Target, an MGMT family protein from Deinococcus radiophilus: MTRDAEFRRRILDLVARIPRGRVMTYGQLALLAGQPGAARQAGYVMNSLQGGDHGLPWQRVVNAQGRISTTKIGLGDLQLALLIHDGVDFDSSGRLNLSERQWWPEEAQEGGTPTLF

Starting design, an 80-residue minibinder: MKTEEDLIIEFFKIARKYGGNKEEVIKSFKKKFKEDLSSEAYKELKKLLTKIKKVLKKMEERTNSPMTSAFIKAIEYVLK

Modelled complex:
């Protein structure tokens, strides 16, 4: 399996585990998938999932400001609708509260080390 | 059997396809949802669309996005 295919696999595994009402950031995904600083590459993986028939909770990934950055026509509004259905609140500027909503899988918490966003 | 997530996705597909055509959005929505759902499921869908509309309106005020406006109008057409 290539390095890119393994990175994609790890991203998909992480996304599948995001609980309803919680989110992860692209940078967080990249870090936990083994490529710190590769948020753009994590974004390419997420772009391939948006609107597809895979059943993965692709809507639960946002940028570091707690905003939807999906640019495909109409899919940003769909992502918003799906997050509202998950129980996520947005303020008037289109931001969710990352301190409330950001999710770290249990294995990432056992080290006790703060991770970069 | 369709989940609430499936219903949201299907609504947005219809709204994207027919967004500029009020009659087609209403016809497609009635056919897909009003006729095929139990009255309880339909009530829950309307509650959800009402909540989504409120947030979309706030975002429309900031972004002026034509696509966001089209989704708001689609929701309004089907809630009447």
């Amino acid at each position: 399996m290539t390095r890119d295919a393994e990175f994609r696999r790890r991203i998909l595994d992480l996304v599948a585990r995001i609980p309803r009402g919680r989110v992860m950031t692209y940078g967080q995904l990249a870090l936990l998938a083994g490529q710190p600083g590769a948020a753009r590459q994590a974004g390419y993986v997420m772009n391939s999932l948006q609107g597809g028939d895979h059943g993965l909770p692709w809507q639960r990934v946002v940028n570091a400001q707690g905003r939807i950055s999906t640019t495909k026509i109409g899919l940003g509004d769909l992502q918003l609708a799906l997050l509202i259905h998950d129980g996520v609140d947005f303020d008037s500027s289109g931001r969710l509260n990352l301190s409330e909503r950001q999710w770290w899988p249990e294995e990432a918490q056992e080290g006790g080390t703060p991770t970069l966003f | 059997m369709k989940t609430e997530e499936d219903l949201i996705i299907e609504f947005f597909k219809i709204a994207r396809k027919y967004g500029g055509n009020k009659e087609e959005v209403i016809k497609s929505f009635k056919k897909k949802f009003k006729e095929d759902l139990s009255s309880e499921a339909y009530k829950e869908l309307k509650k959800l669309l009402t909540k989504i509309k409120k947030v979309l309106k706030k975002m429309e005020e900031r972004t002026n996005s034509p696509m966001t406006s089209a989704f708001i109008k689609a929701i309004e057409y089907v809630l009447k």

The site centers on a target helix that presents nonpolar Leu78, Leu80, Ala81, Leu82 and Ile84 between Asp77 and His85. Flanking target loops add Ile73, Gly74, Ser92 and Ser93. The binder meets this surface with helices 1, 3 and 4.

All structures and outcomes here are computed, with predicted interfaces standing in for measurements. Each mutant is made from and compared with the baseline, the best design so far. Swapped residues always belong to the binder, and the residues they contact belong to the target.

## Mutant 1

Assume Phe12Asn/Val55Met is introduced. Phe12, in helix 1, covers target Asp77, Leu78 and Ala81; Val55, in helix 3, touches Leu80 and Ile84. Is binding predicted to drop?

Prediction: Yes, sharply, and the starting design remains the baseline. No reliable bound arrangement emerges. Small, polar asparagine probably covers this patch poorly, though Met55 may contribute.

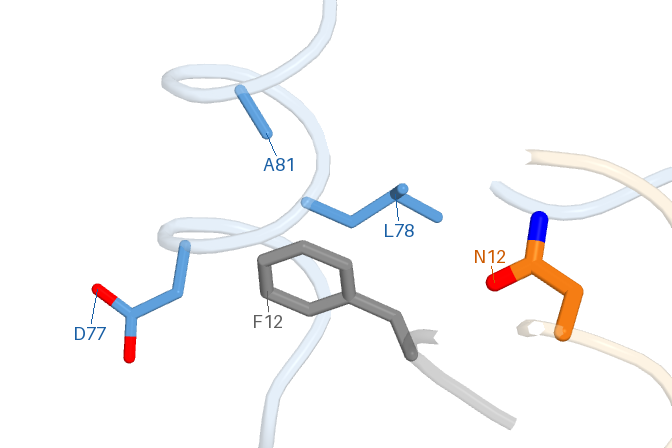
Phe12Asn laid onto the earlier pose, with the old side chain gray, the new one orange and target Asp77, Leu78 and Ala81 blue. Throughout, dashed lines are the polar contacts of just the one model drawn; the text counts only contacts that most of the models share.

## Mutant 2

In what direction, if any, would Leu48Gly/Ile52Val/Met67Leu move binding? In helix 3, Leu48 touches target His85, and Ile52 meets Ala81 and Ile84; Met67, in helix 4, touches Ile73.

Prediction: Far downward. The binder cannot be placed with confidence. Glycine may both remove packing and loosen helix 3, but its effect is not isolated.

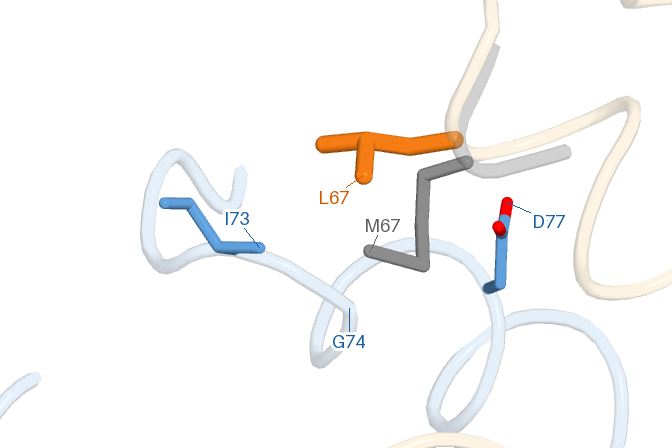
Met67Leu with target Ile73, Gly74 and Asp77.

## Mutant 3

Binder Ile8, in helix 1, rests against target Leu82 and His85, and Lys51, in helix 3, against Ile84. If Ile8Tyr/Lys51Glu were the only difference from the baseline, would binding remain the same?

Prediction: No, it would decrease greatly, leaving no dependable pose. Tyrosine may fit isoleucine's space badly, and the charge reversal may add to the cost.

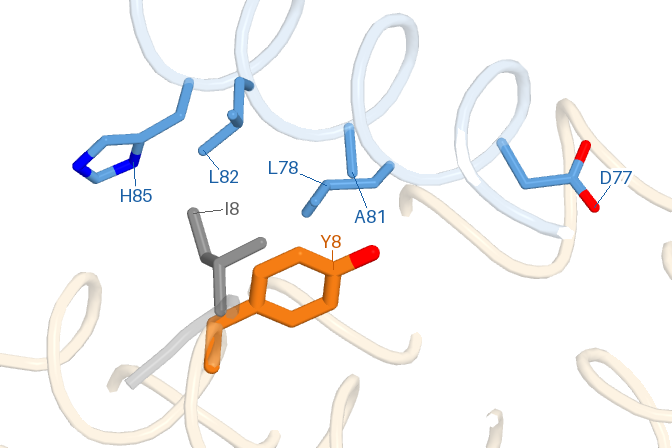
Ile8Tyr with target Asp77, Leu78, Ala81, Leu82 and His85.

## Mutant 4

Suppose Arg62Glu/Met67Ile is introduced. Arg62, in helix 3, touches target Ser93, and Met67 touches Ile73. Is binding expected to fall?

Prediction: Yes, it falls. Both contacts survive and Glu62 adds a salt bridge to target Arg67, so the contacts do not explain the loss.

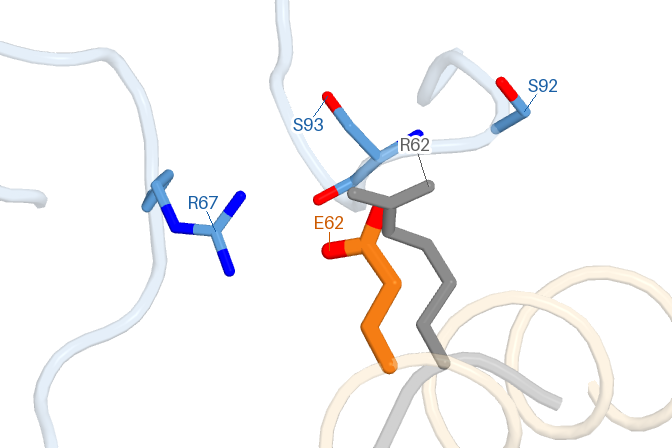
Arg62Glu with target Arg67, Ser92 and Ser93.

## Mutant 5

Which way, if any, would Phe12Met/Ile52Leu move binding? Both original residues touch target Ala81, with Ile52 also reaching Ile84.

Prediction: Downward. Met12 keeps the ring's partners, while Leu52 trades target Ile84 for Leu80. A flexible chain replacing a flat ring, or the shifted branching at 52, may loosen the fit.

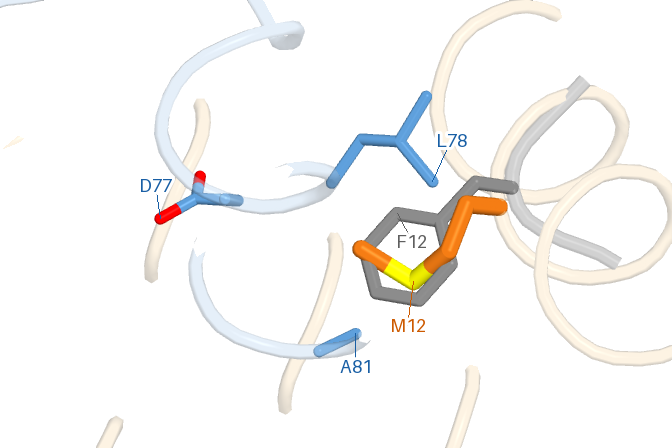
Phe12Met with target Asp77, Leu78 and Ala81.

## Mutant 6

Binder Met59, in helix 3, touches target Leu80; in helix 4, Met67 touches Ile73 and Thr68 hydrogen-bonds to Asp77. With Met59Leu/Met67Tyr/Thr68Ile, would binding stay the same?

Prediction: No, it would fall steeply, and the binder's placement is uncertain. Isoleucine lacks threonine's hydrogen-bonding hydroxyl, one plausible cause among the three swaps.

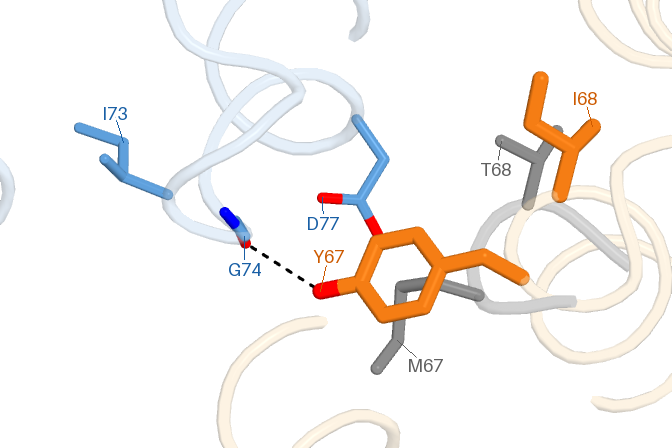
Met67Tyr/Thr68Ile with target Ile73, Gly74 and Asp77.

## Mutant 7

Assume Glu4Trp/Arg16Trp/Thr68Ile is introduced. In helix 1, Glu4 hydrogen-bonds to target His85 and Arg16 to the Ile73 backbone; Thr68 bonds to Asp77. Is binding predicted to drop?

Prediction: Yes, by a wide margin, with no convincing complex. Thr68Ile is again a suspect, although the bulky tryptophans could also obstruct docking.

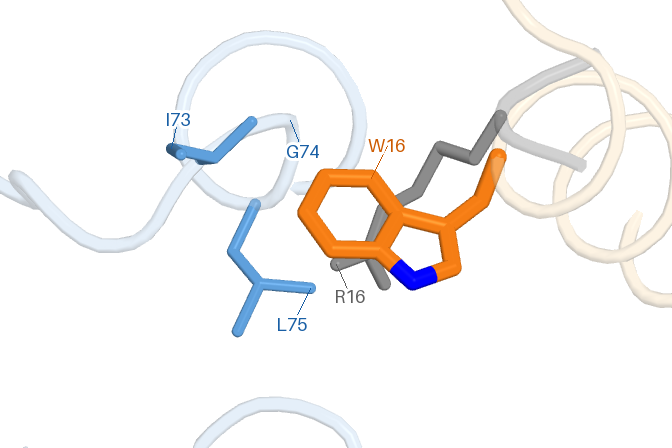
Arg16Trp laid onto the earlier pose, with target Ile73, Gly74 and Leu75.

## Mutant 8

In what direction, if any, would Ile8Thr/Arg16Leu/Phe71Tyr move binding? Ile8 touches target Leu82 and His85, Arg16 bonds to the Ile73 backbone, and Phe71, in helix 4, lies against Gly74 and Asp77.

Prediction: Steeply downward. No trustworthy pose is found. Adding hydroxyls at two nonpolar packing positions may be costly, since buried polar groups need partners.

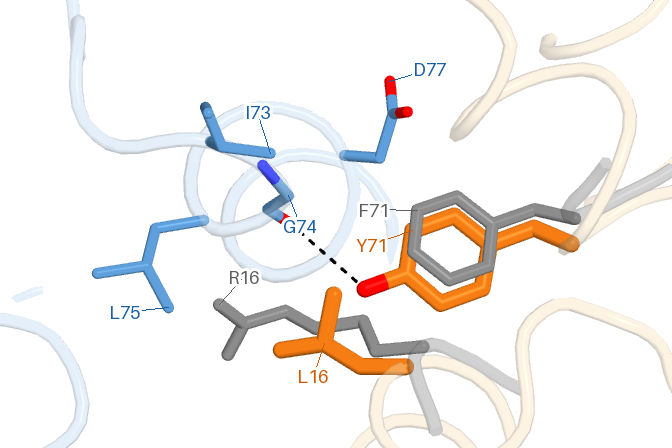
Phe71Tyr/Arg16Leu with target Ile73, Gly74, Leu75 and Asp77.

## Mutant 9

Binder Leu48 touches target His85, Leu56 in helix 3 touches Asp77 and Leu80, and Met67 touches Ile73. If Leu48His/Leu56Asn/Met67Lys were the only change, would binding remain the same?

Prediction: Yes, roughly, so the baseline stands. His48 hydrogen-bonds to the target's Ala81 backbone and meets Ile84 and His85, while Asn56 and Lys67 make no lasting contact. Gains and losses, here and elsewhere, may cancel.

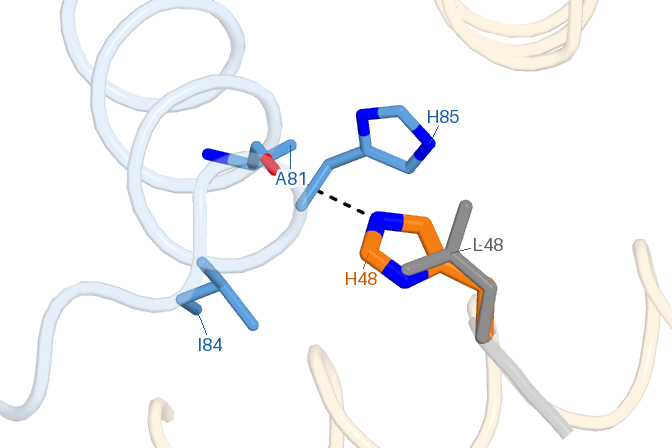
Leu48His with target Ala81, Ile84 and His85.

## Mutant 10

Suppose Arg16Lys/Asn64Gly is introduced. Arg16 bonds to the target's Ile73 backbone; Asn64, in a loop, has no steady partner. Is binding expected to fall?

Prediction: No, it stays about level, and the swaps are not kept. Lys16 only grazes Ile73, while binder Thr68 gains a backbone hydrogen bond to target Asp77, perhaps compensating.

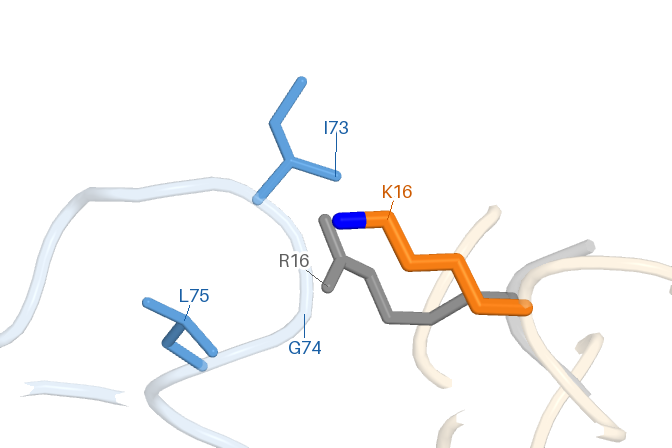
Arg16Lys with target Ile73, Gly74 and Leu75.

## Mutant 11

Which way, if any, would Ile52Val/Met59Val move binding? Ile52 sits against target Ala81 and Ile84, and Met59 against Leu80.

Prediction: Neither way appreciably; the baseline stays. Val52 keeps both partners, Val59 hardly reaches Leu80, and binder Leu48 picks up target Ile84. Methionine's packing at 59 therefore seems dispensable.

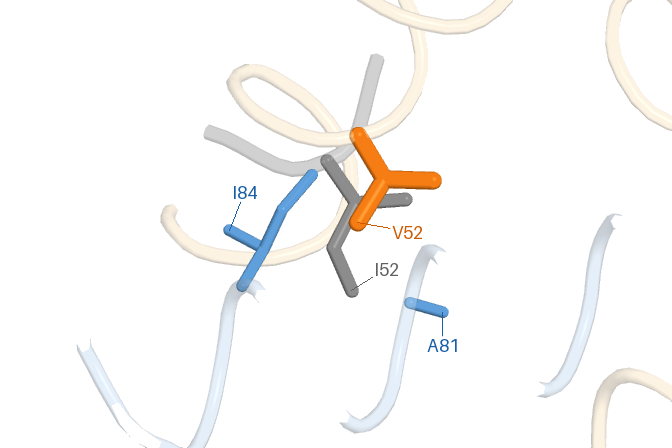
Ile52Val with target Ala81 and Ile84.

## Mutant 12

Binder Leu56 touches target Asp77 and Leu80, and Phe71 touches Gly74 and Asp77. With Leu56Tyr/Phe71Leu, would binding stay the same?

Prediction: No, it would decrease. Tyr56 hydrogen-bonds to the Asp77 backbone, but Leu71 loses Gly74. Binder Arg16 also loses its bond to Ile73, and Val55 its contact with Leu80. These losses probably outweigh the new bond.

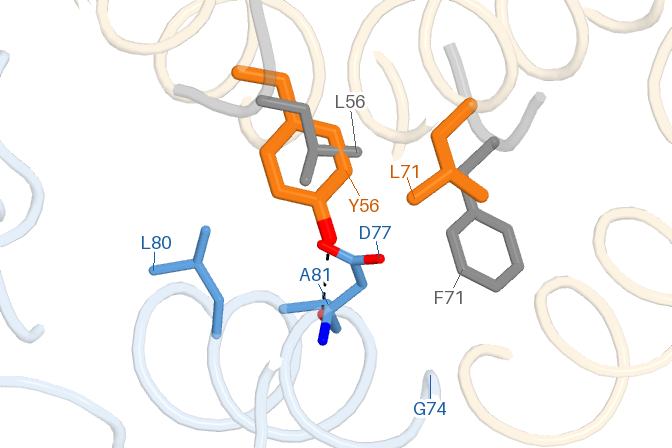
Leu56Tyr/Phe71Leu with target Gly74, Asp77, Leu80 and Ala81.

## Mutant 13

Assume Phe12Ile/Val55Ile is introduced. Phe12 spans target Asp77, Leu78 and Ala81; Val55 meets Leu80 and Ile84. Is binding predicted to drop?

Prediction: Yes, severely, with no reliable docking. Both swaps stay hydrophobic, suggesting that shape matters at one or both positions.

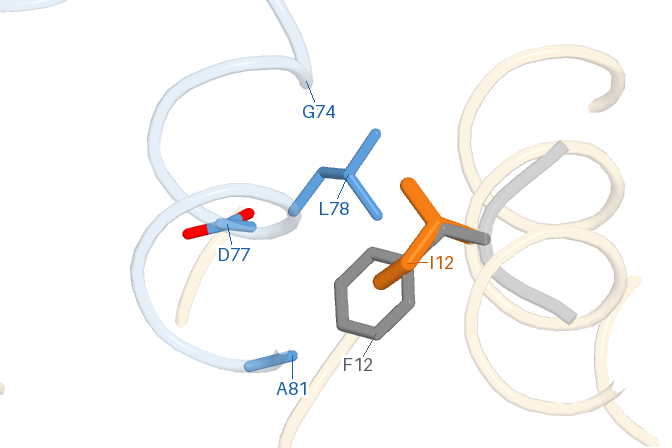
Phe12Ile with target Gly74, Asp77, Leu78 and Ala81.

## Mutant 14

In what direction, if any, would Glu4Lys/Glu5Leu/Phe12Arg move binding? Along helix 1, Glu4 bonds to target His85, Glu5 pairs with Arg60 and touches Leu82 near like-charged Asp86, and Phe12 covers the Leu78 patch.

Prediction: Far downward, in a different pose. Lys4 forms a salt bridge with Asp77, Leu5 touches Ile84, and Arg12 bonds to the His85 backbone. The new pairings apparently cannot replace the original fit.

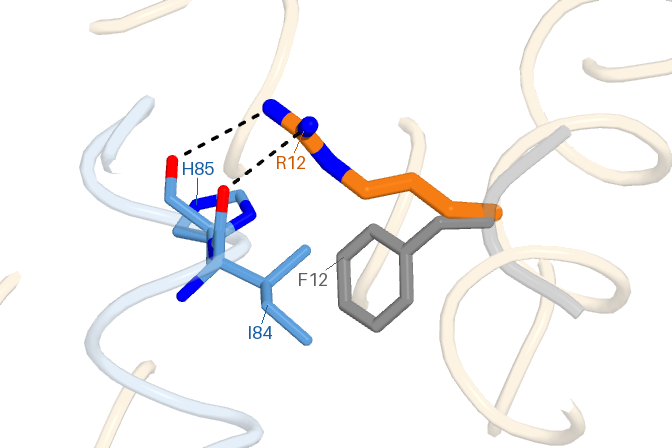
Phe12Arg with target Ile84 and His85, the old binder laid onto the new pose.

## Mutant 15

Binder Leu48 lies against target His85, and Met59 against Leu80. If Leu48Asp/Met59Arg were the only difference, would binding remain the same?

Prediction: No, it would increase, and this becomes the baseline. Asp48 hydrogen-bonds to His85, while Arg59 forms a salt bridge with Asp77 and touches Gly76 and Leu80. Binder Glu4 loses its His85 bond, and Glu5 gains one to target Gln59. Matching the polar residues at both ends of the target helix probably helps, though neither swap is tested alone.

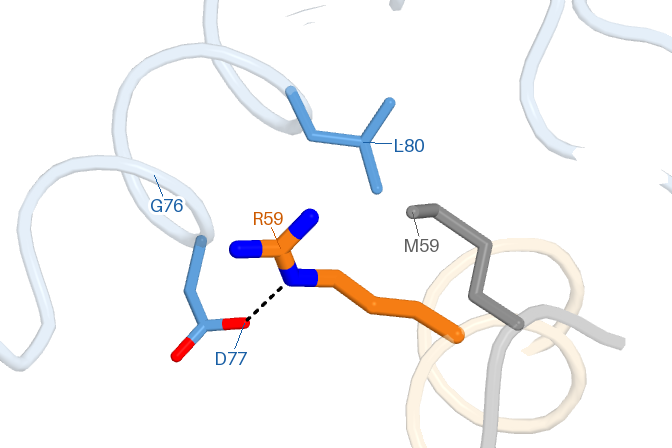
Met59Arg with target Gly76, Asp77 and Leu80.

## Mutant 16

Suppose Arg16Lys/Lys58Ile is introduced. Arg16 now only brushes target Ile73, Gly74 and Leu75, and Lys58, in helix 3, grazes Ser92. Is binding expected to fall?

Prediction: No, it holds about level, and the baseline is retained. Lys16 bonds to the Ile73 backbone and Ile58 settles against Ser92. Binder Arg62 lets go of target Ser92 and Ser93, possibly offsetting the gains.

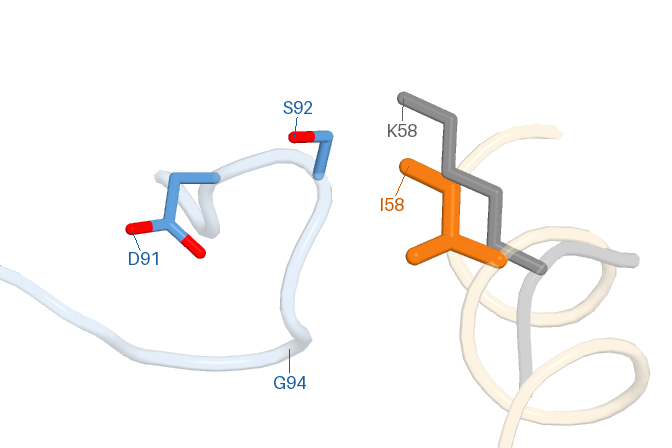
Lys58Ile with target Asp91, Ser92 and Gly94.

## Mutant 17

Which way, if any, would Phe12Val/Phe71Val move binding? Both rings touch target Asp77, with Phe12 also on Leu78 and Ala81, and Phe71 on Gly74.

Prediction: Downward. Val12 retains only Leu78, and Val71 scarcely reaches Asp77. Valine seems too short to fill the space the rings leave.

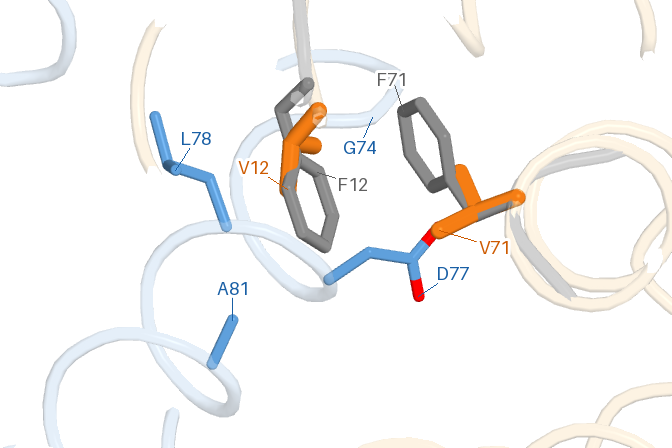
Phe12Val/Phe71Val with target Gly74, Asp77, Leu78 and Ala81.

## Mutant 18

Binder Glu4 touches target His85, while Ile26 in helix 2 and Tyr42 in helix 3 have no steady target contact. With Glu4Leu/Ile26Phe/Tyr42Phe, would binding stay the same?

Prediction: No, it would increase, giving a new baseline. Leu4 still touches His85, and neither phenylalanine engages the target. Binder Lys13 gains a salt bridge to target Asp53 and a bond to the Gly51 backbone; binder Arg16 meets Gly74, while Glu5 loses its Gln59 bond. Helix 1 may settle differently, but no single swap can be credited.

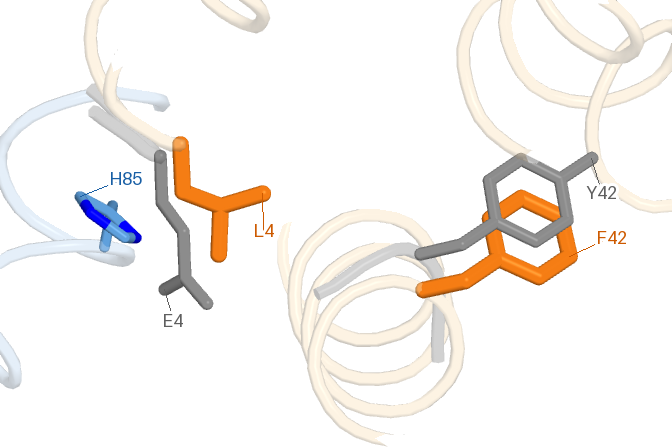
Glu4Leu/Tyr42Phe with target His85.

## Mutant 19

Assume Phe12Leu/Arg62Gln is introduced. Phe12 covers target Asp77, Leu78 and Ala81, and Arg62 hydrogen-bonds to the Ser92 and Ser93 backbones. Is binding predicted to drop?

Prediction: Yes, it drops. Leu12 shifts to Ala81 and Leu82, and Gln62 only skims Ser92. Binder Lys13 loses its Gly51 bond, and Phe71 its Gly74 contact. Altered central packing and a looser hold on the serine loop may both contribute.

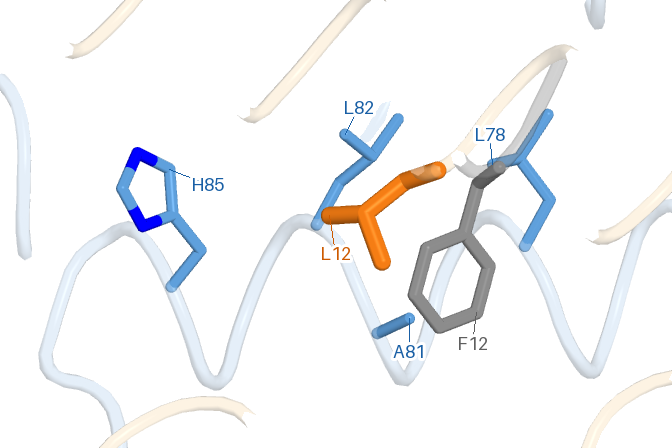
Phe12Leu with target Leu78, Ala81, Leu82 and His85, the old binder laid onto the new pose.

## What the target wants

The best design is mutant 18, which carries Glu4Leu/Ile26Phe/Tyr42Phe/Leu48Asp/Met59Arg and is predicted to bind far better than the start.

Final sequence: MKTLEDLIIEFFKIARKYGGNKEEVFKSFKKKFKEDLSSEAFKELKKDLTKIKKVLKKREERTNSPMTSAFIKAIEYVLK

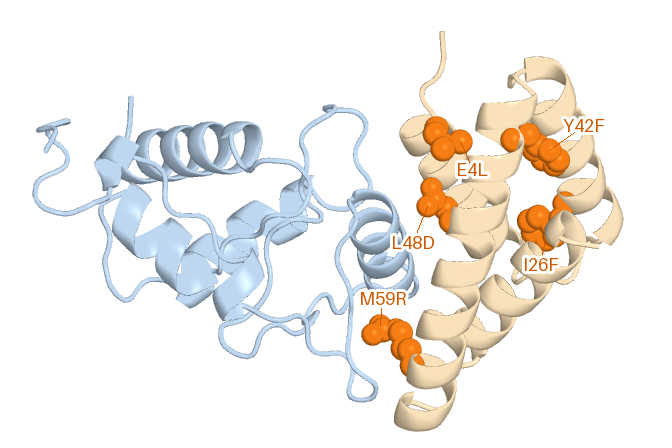
The final complex, target pale blue and binder pale orange, with side chains that differ from the start as orange spheres.

The predictions favor closely fitted nonpolar side chains along the target helix: phenylalanine at binder positions 12 and 71, supported by Ile8, Val55 and isoleucine or valine at 52. Around these they favor polar partners, with binder Arg59 and Thr68 meeting target Asp77, and Asp48 meeting His85. At the edges, long basic side chains at binder positions 13, 16 and 62 reach the target's loops.

The predictions disfavor replacing either ring, losing the Thr68 hydroxyl, shortening Arg62, changing Ile8, enlarging Val55 or placing glycine at 48. Because every mutant combines swaps, each of these preferences is an inference. The most consistent is to keep binder Phe12, since every mutant that replaces it is predicted to bind less well.